# Shaping a nanobody against Immunity protein 53

The target is bacterial Immunity protein 53, or possibly one domain of it: MKNFQWLENWYESHHDGDWEHTYGIRIETIDNPGWKIEIDIAETKFENLEQIFCLIENNENDWHGIEIKNKKYTAVGDIKKLDFLIGKFRNIISTFSKKIIVAFEE

The starting binder is a nanobody of 118 residues: QVKLEESGGGLVQAGGSLRLSCAASGSTSGLDNMGWFRQAPGKEREFVADIELELGWTYYADSVKGRFTIYRDNYKNTVYLQMNSLKPEDTAVYYCNATDVLEELDYWGQGTQVTVSS

A model of the two together, with the target as the first chain:
Amino acid sequence: MKNFQWLENWYESHHDGDWEHTYGIRIETIDNPGWKIEIDIAETKFENLEQIFCLIENNENDWHGIEIKNKKYTAVGDIKKLDFLIGKFRNIISTFSKKIIVAFEE
Amino acid sequence: QVKLEESGGGLVQAGGSLRLSCAASGSTSGLDNMGWFRQAPGKEREFVADIELELGWTYYADSVKGRFTIYRDNYKNTVYLQMNSLKPEDTAVYYCNATDVLEELDYWGQGTQVTVSS
Repeated sequence: MKNFQWLENWYESHHDGDWEHTYGIRIETIDNPGWKIEIDIAETKFENLEQIFCLIENNENDWHGIEIKNKKYTAVGDIKKLDFLIGKFRNIISTFSKKIIVAFEE
Repeated sequence: QVKLEESGGGLVQAGGSLRLSCAASGSTSGLDNMGWFRQAPGKEREFVADIELELGWTYYADSVKGRFTIYRDNYKNTVYLQMNSLKPEDTAVYYCNATDVLEELDYWGQGTQVTVSS
């Protein structure tokens, strides 16, 4: 729940009247069962991030997978992972922002 | 509460190597990331490297890419910074950082001195 509100604020900070006509955030159920989240990062300062797909599977009811590819964050997880998957995106953004802020301070 | 303890700093000649360690203790299950910052005399603290503890994803400052490697142990309580091809410009106090993103908490170690002589 807490990470969902963060995502709302992140979206608010990135729409400019044009971005949201081409790009966006997609959340859907999948047949596993579970969740899939896709967040476009194209035309943001994060667009060059890349991470190969990594699956963590503790058991059939506790699993998630995440990648960043083709300027898109894609994450999947079991039915209890929706806010968790948003939290992983939040973590990536926060970590990258730390790197950018330090670099700009000289 | 989380406590971070750095070790492995020291004096080394340019071109040499050092390995820093940071051990986390206490309520560590909520930590998402651990990493390193550094501060040279008269300069602002700067990012060096970070690892996401669950997935193993790594991030590096451009100035250290290809020379420094961050990695974690099997229990995710300790991170290491392997520093190769060291330069005098790498001279700084190196601080361990750990982050709990959900609670919006950052933890810092006391720092360990790295000195690279020419």

The site on the target combines a helical surface, including Lys88, Arg90, Asn91, Thr95 and Lys99, with the strand residues Cys54, Ile56, His64 and Ile66. The target's N-terminus and Gln51 also take part. The nanobody binds mainly through its CDR2 and CDR3 loops, and its numbering runs sequentially along the chain rather than by an antibody scheme.

All structures and binding effects described here are predicted by computation, and none has been measured. Each mutant is made from the best design so far and compared with it.

## The CDR3 edge and the CDR2 tip

What happens when binder Glu104, in CDR3, changes to Gln? The mutation is predicted to be harmless but no improvement, and it is not kept. Glu104 forms a salt bridge with target Arg90, which neutral Gln cannot do. The mutant's placement is too uncertain to show what replaces that bridge.

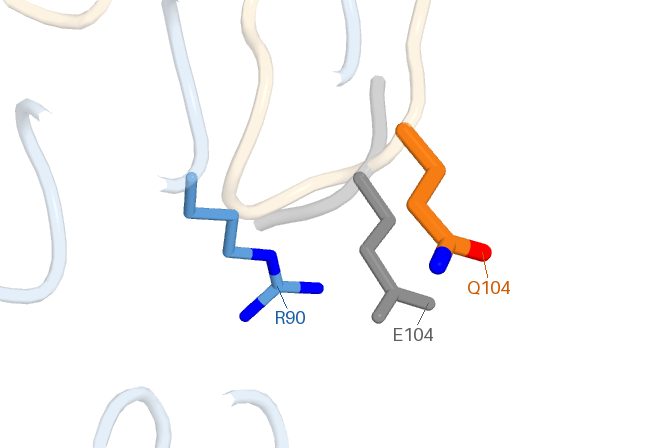
Glu104 to Gln beside target Arg90, with the old side chain gray, the new one orange and target residues blue. In every panel, a dashed line is a polar contact in that particular model; the description keeps to bonds found in a majority of the models.

How does Leu102 to Asp, also in CDR3, fare? It performs about the same in silico and is set aside. Leu102 rests against target Lys2, whereas Asp only grazes Met1, Asn3 and Arg90. Its negative charge finds no firm partner.

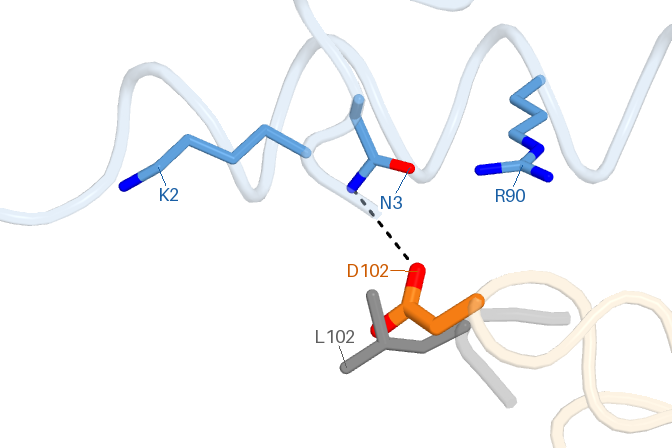
Leu102 to Asp, with target Lys2, Asn3 and Arg90.

What does Leu55 to Met do in CDR2? This mutant outperforms the starting design in silico and becomes the best design so far. Leu55 packs against target Cys54, Ile56 and Ile66. Met keeps these contacts and also reaches His64, suggesting that a longer, flexible hydrophobic chain covers the strand surface better.

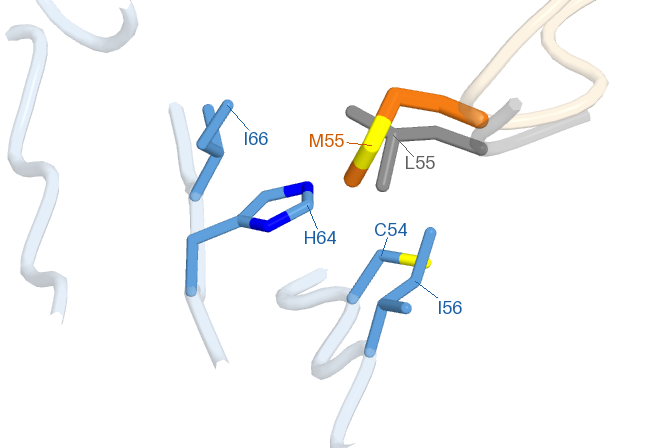
Leu55 to Met, with target Cys54, Ile56, His64 and Ile66.

Back in CDR3, what about Leu102 to Glu? It is expected to enhance affinity and is carried forward. Simple packing against target Lys2 gives way to a salt bridge with it, along with a hydrogen bond between the backbones of Glu102 and target Met1. Binder Met55 also gains contact with target Lys88. Glu is one carbon longer than Asp, which may be why it reaches the lysine's charge.

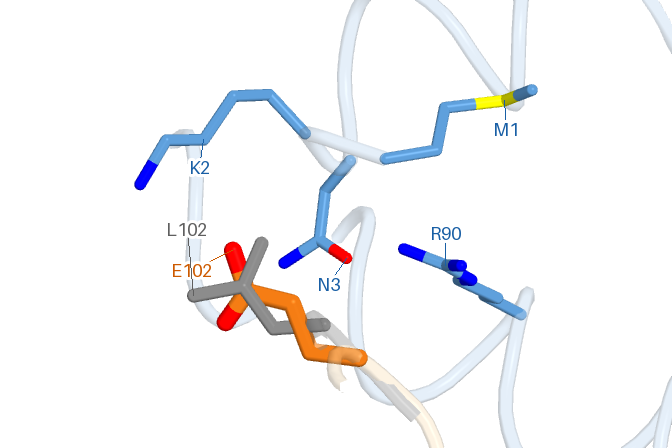
Leu102 to Glu, with target Met1, Lys2, Asn3 and Arg90.

What follows from binder Glu54 to Asp in CDR2? The mutation is predicted to be helpful and joins Met55 and Glu102. Asp preserves the salt bridge with target Lys88, packs against that lysine and adds a hydrogen bond to His64, although binder Met55 loses touch with Lys88. Here the shorter acid seems better placed to engage both partners.

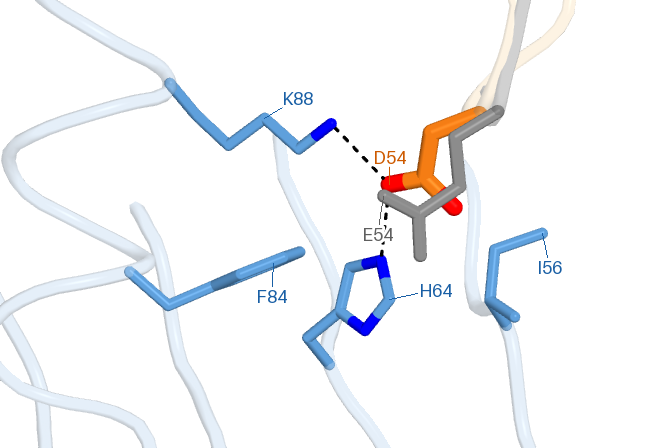
Glu54 to Asp, with target Ile56, His64, Phe84 and Lys88.

## Across the strand and helix surfaces

Does Thr58 to Ser, in CDR2, make a difference? Predicted affinity stays about level, and Thr remains. Neither side chain makes lasting contact with the target, so removing a methyl group probably matters little.

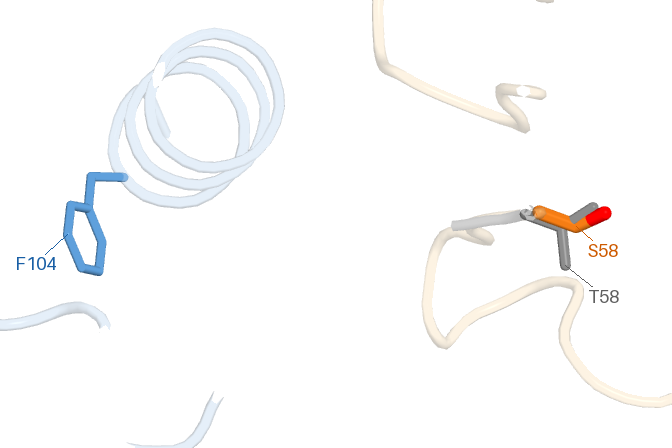
Thr58 to Ser, with target Phe104.

How does the binder respond to Met55 to Asn? The mutant underperforms by a wide margin in silico and is dropped. Met55 covers target Cys54, Ile56, His64 and Ile66, a mostly nonpolar patch that a short polar amide would be expected to suit poorly. This remains an inference, since no reliable binding arrangement emerges for the mutant.

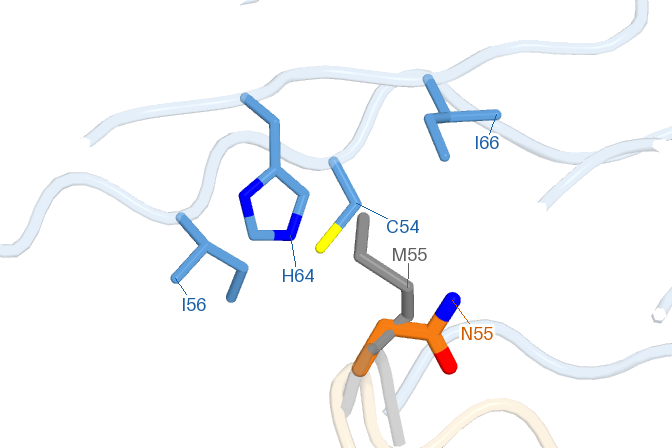
Met55 to Asn, laid onto the earlier design's pose, with target Cys54, Ile56, His64 and Ile66.

What is the effect of Val101 to Ile in CDR3? It is predicted to be neutral, so Val stays. Both residues lie against target Arg90 and Asn91. With Ile there is also a backbone hydrogen bond to Arg90, and binder Asn33 bonds to target Thr95. The contacts do not explain why these additions bring no gain.

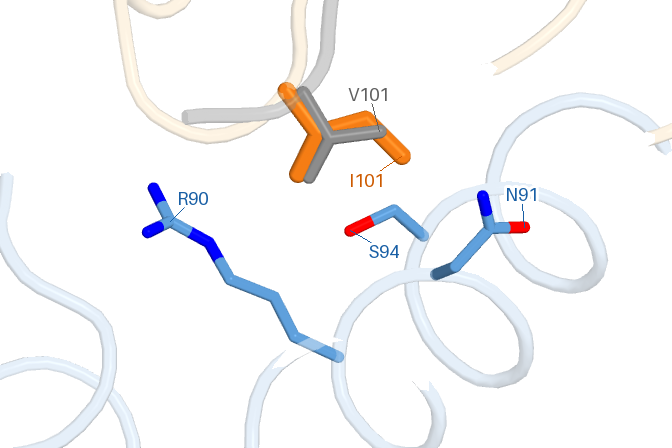
Val101 to Ile, with target Arg90, Asn91 and Ser94.

And Glu104 to Leu? This mutation is predicted to be harmless, with no benefit, and is not adopted. The salt bridge to target Arg90 dwindles to a glancing contact. Together with the Gln result, this suggests that the bridge contributes little, perhaps because water competes for it.

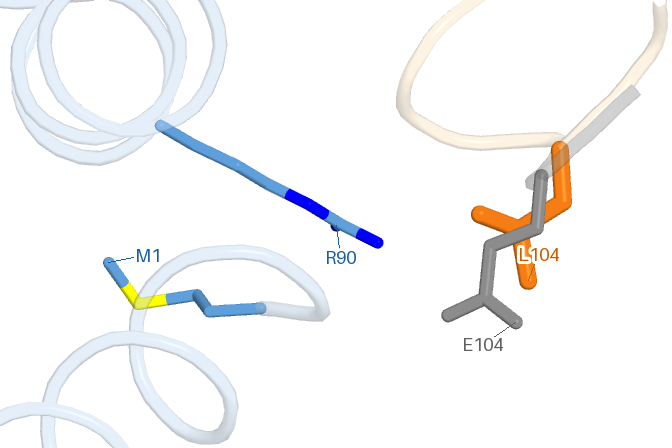
Glu104 to Leu, with target Met1 and Arg90.

What happens when Asp50 to Asn in CDR2 is paired with Thr99 to Asp in CDR3? The pair is expected to enhance affinity, and both mutations are kept. Beforehand, binder Asp50 only brushes target Thr95 and Lys99, and binder Thr99 hardly reaches Lys98. Now Asn50 hydrogen-bonds to target Lys99 while Asp99 forms a salt bridge with it.

Further hydrogen bonds link binder Asn33, Glu52 and Tyr59 to target Thr95, Asn91 and Gln51, respectively. Moving the negative charge may organize the interface around the lysine, but the two mutations' contributions cannot be separated.

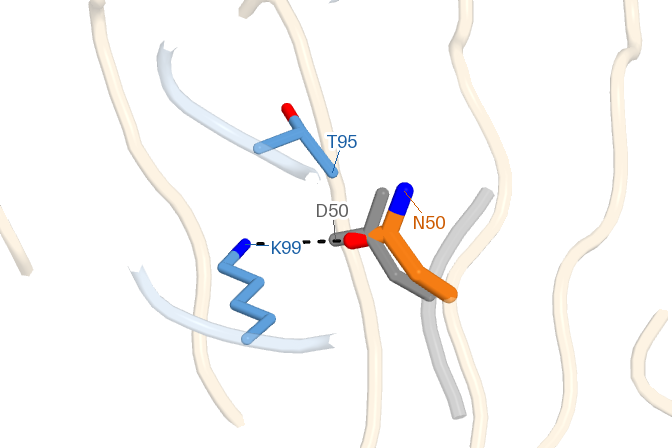
Asp50 to Asn, with target Thr95 and Lys99.

## Facing target Lys88 and Asn91

What does binder Asp54 to Phe do? It is expected to reduce affinity sharply and is discarded. Asp54's hydrogen bond to target His64 and salt bridge with Lys88 both disappear, and Phe makes only faint contact with Ile56 and Lys88. The ring apparently offers little packing in return for the lost polar interactions.

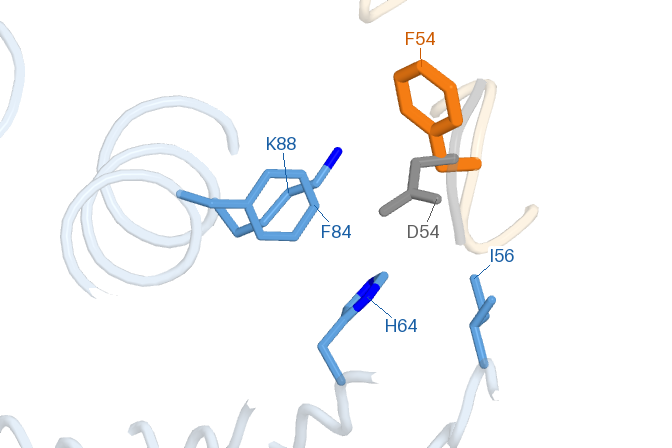
Asp54 to Phe, with target Ile56, His64, Phe84 and Lys88.

How does Asp32 to Arg, in CDR1, compare? The mutant underperforms in silico, so Asp stays. Either residue scarcely touches target Asn91. Elsewhere, binder Glu102 gains a hydrogen bond to target Asn3 and is no longer close to the like-charged Asp83. These contacts do not account for the decline, though added positive charge may be unwelcome near a surface rich in lysine and arginine.

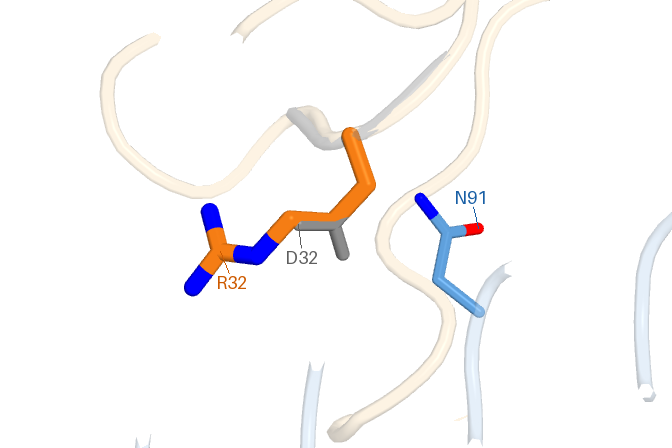
Asp32 to Arg, with target Asn91.

What about binder Asp54 to His? It is predicted to be very harmful and is not kept. His still packs against target Lys88, but loses the salt bridge and the hydrogen bond to His64. Polarity alone seems insufficient, as the position's results point to a small, negatively charged side chain.

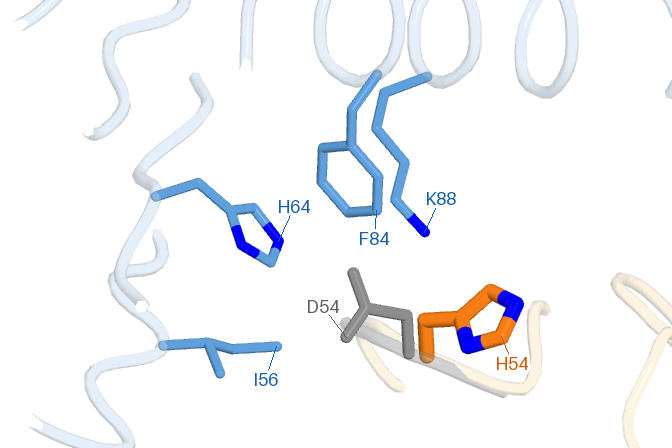
Asp54 to His, with target Ile56, His64, Phe84 and Lys88.

## Along CDR2 and beyond

What comes of combining Glu52 to Gln with Tyr59 to Ile, both in CDR2? The mutant falls far behind in silico, and neither mutation is retained. Glu52 has a salt bridge with target Lys88 and a hydrogen bond to Asn91, while Gln merely rests against Asn91. Tyr59 hydrogen-bonds to target Gln51 and packs against Phe96 and Ile100. Ile loses that bond and lies against Thr95, Phe96 and Lys99.

The binder also shifts, gaining some hydrogen bonds from CDR3 but losing the hold of its Phe37 and Asn50 on target Lys99. Either mutation, or both, could be responsible.

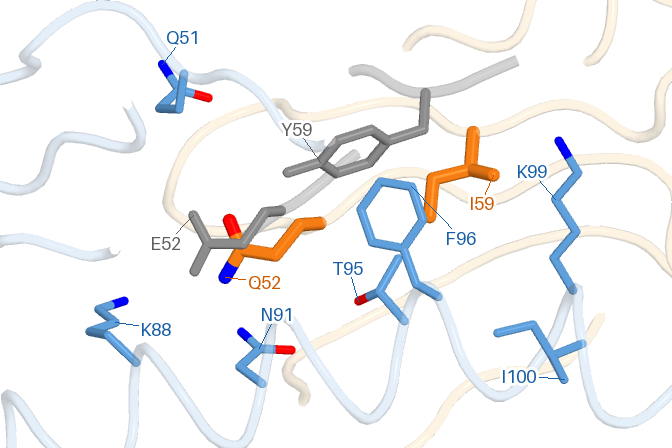
Tyr59 to Ile and Glu52 to Gln, with target Gln51, Lys88, Asn91, Thr95, Phe96, Lys99 and Ile100.

How do Asp32 to Arg and Tyr59 to Glu behave together? They are expected to reduce affinity greatly and are left out. Arg32 again only skims target Asn91. Glu59 forms a salt bridge with target Lys99 but gives up the tyrosine's contacts with Gln51, Phe96 and Ile100. Binder Phe37 and Asn50 lose target Lys99, and binder Phe47 loses Ile100. Arg32 alone causes a smaller decline, so replacing Tyr59 probably adds to the damage despite the new bridge.

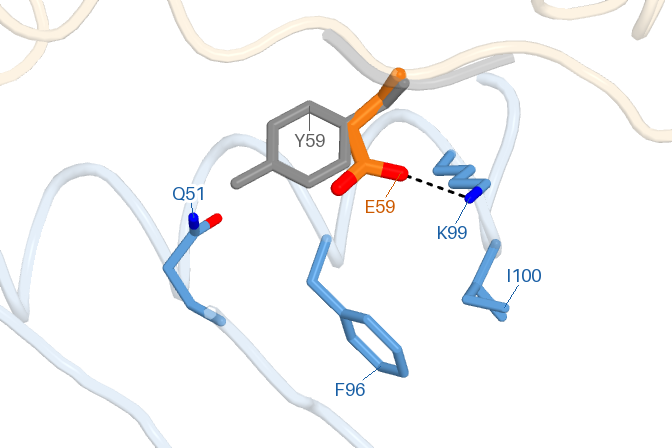
Tyr59 to Glu, with target Gln51, Phe96, Lys99 and Ile100.

What is the result of Met55 to Val with Glu104 to Tyr? The combination is predicted to be harmful and is dropped. Val retains target Cys54, Ile56 and Ile66 but not His64, and Tyr104 replaces the Arg90 salt bridge with a hydrogen bond. Binder Trp57 picks up contacts with target Ile52, Glu67 and Ile68, but both it and Tyr59 lose their hydrogen bonds to Gln51. Given the earlier tolerance at position 104, the shorter Val is the likelier cause, although it is not tested alone.

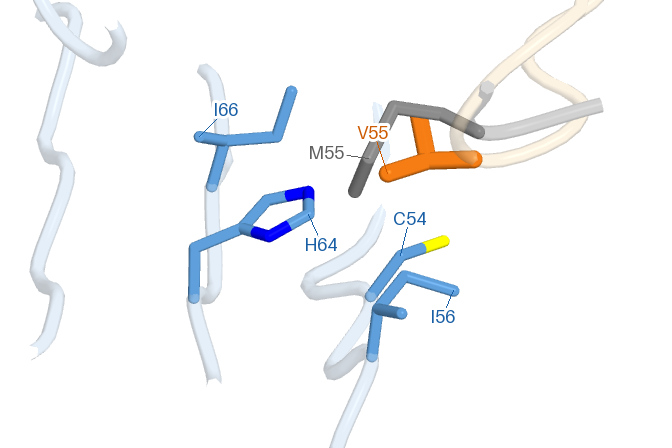
Met55 to Val, with target Cys54, Ile56, His64 and Ile66.

How does the binder fare with Asn50 to Tyr and Asp54 to Glu? It underperforms in silico, and both mutations are set aside. Tyr50 trades the hydrogen bond to target Lys99 for one to Lys98 and packs against Thr95 and Lys98. Glu54 touches target Ile56, His64 and Lys88 without Asp's hydrogen bond or salt bridge. The binder shifts, and its Phe37 and Asn97 also let go of Lys99. The result fits the earlier preference for Asp54, but Tyr50 may share the blame.

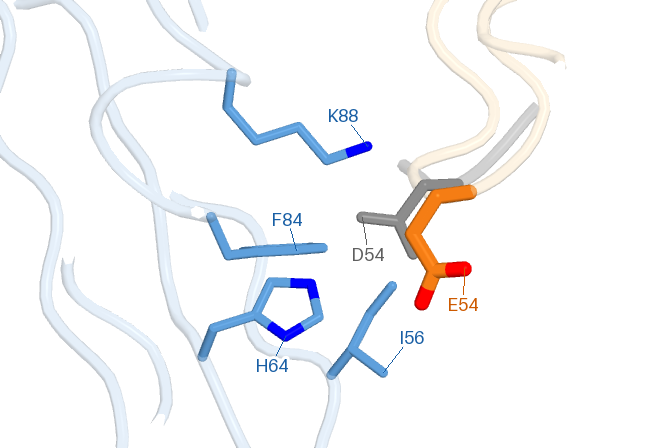
Asp54 to Glu, with target Ile56, His64, Phe84 and Lys88.

What does Trp57 to Asp do in CDR2? It is expected to reduce affinity severely, and Trp remains. Trp57 hydrogen-bonds to target Gln51 and packs against Gln51, Ile66 and Ile92, bridging strand and helix. A small acid probably cannot cover that largely hydrophobic space, though the mutant's position on the target is too uncertain to confirm this.

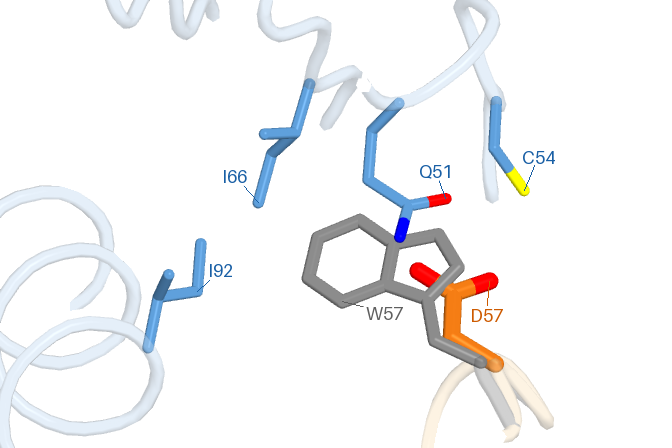
Trp57 to Asp, laid onto the earlier design's pose, with target Gln51, Cys54, Ile66 and Ile92.

## The interface as a whole

The best design overall carries Asp50 to Asn, Glu54 to Asp, Leu55 to Met, Thr99 to Asp and Leu102 to Glu. It far outperforms the starting nanobody in silico, with moderate confidence in the predicted interface.

Its sequence is: QVKLEESGGGLVQAGGSLRLSCAASGSTSGLDNMGWFRQAPGKEREFVANIELDMGWTYYADSVKGRFTIYRDNYKNTVYLQMNSLKPEDTAVYYCNADDVEEELDYWGQGTQVTVSS

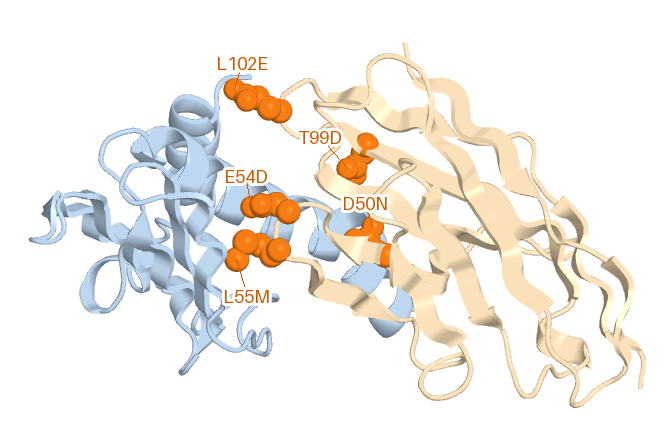
The whole final complex, with the target pale blue, the binder pale orange and side chains that differ from the start shown as orange spheres.

The predictions favor a CDR2 that combines hydrophobic coverage with well-placed acids. Binder position 55 suits a long nonpolar side chain, Met, over target Cys54, Ile56, His64 and Ile66. Position 57 favors Trp against target Ile66 and Ile92, and position 54 favors the short acid Asp between target His64 and Lys88. Binder Glu52 and Tyr59 also appear worth keeping, though neither is changed alone.

Around target Lys99, the predictions favor binder Asn50 and Asp99 as a pair, supported by Phe37, Phe47 and Asn97. Glu is preferred at binder position 102, with the caution that its salt bridge to target Lys2 does not persist in the final model, where it lies near the like-charged Asp83. Binder positions 58, 101 and 104 tolerate the single mutations tried.

The changes to avoid, according to these predictions, are small polar or charged residues at binder positions 55 and 57, rings at 54, Arg at 32, and combinations that loosen the hold on target Lys99.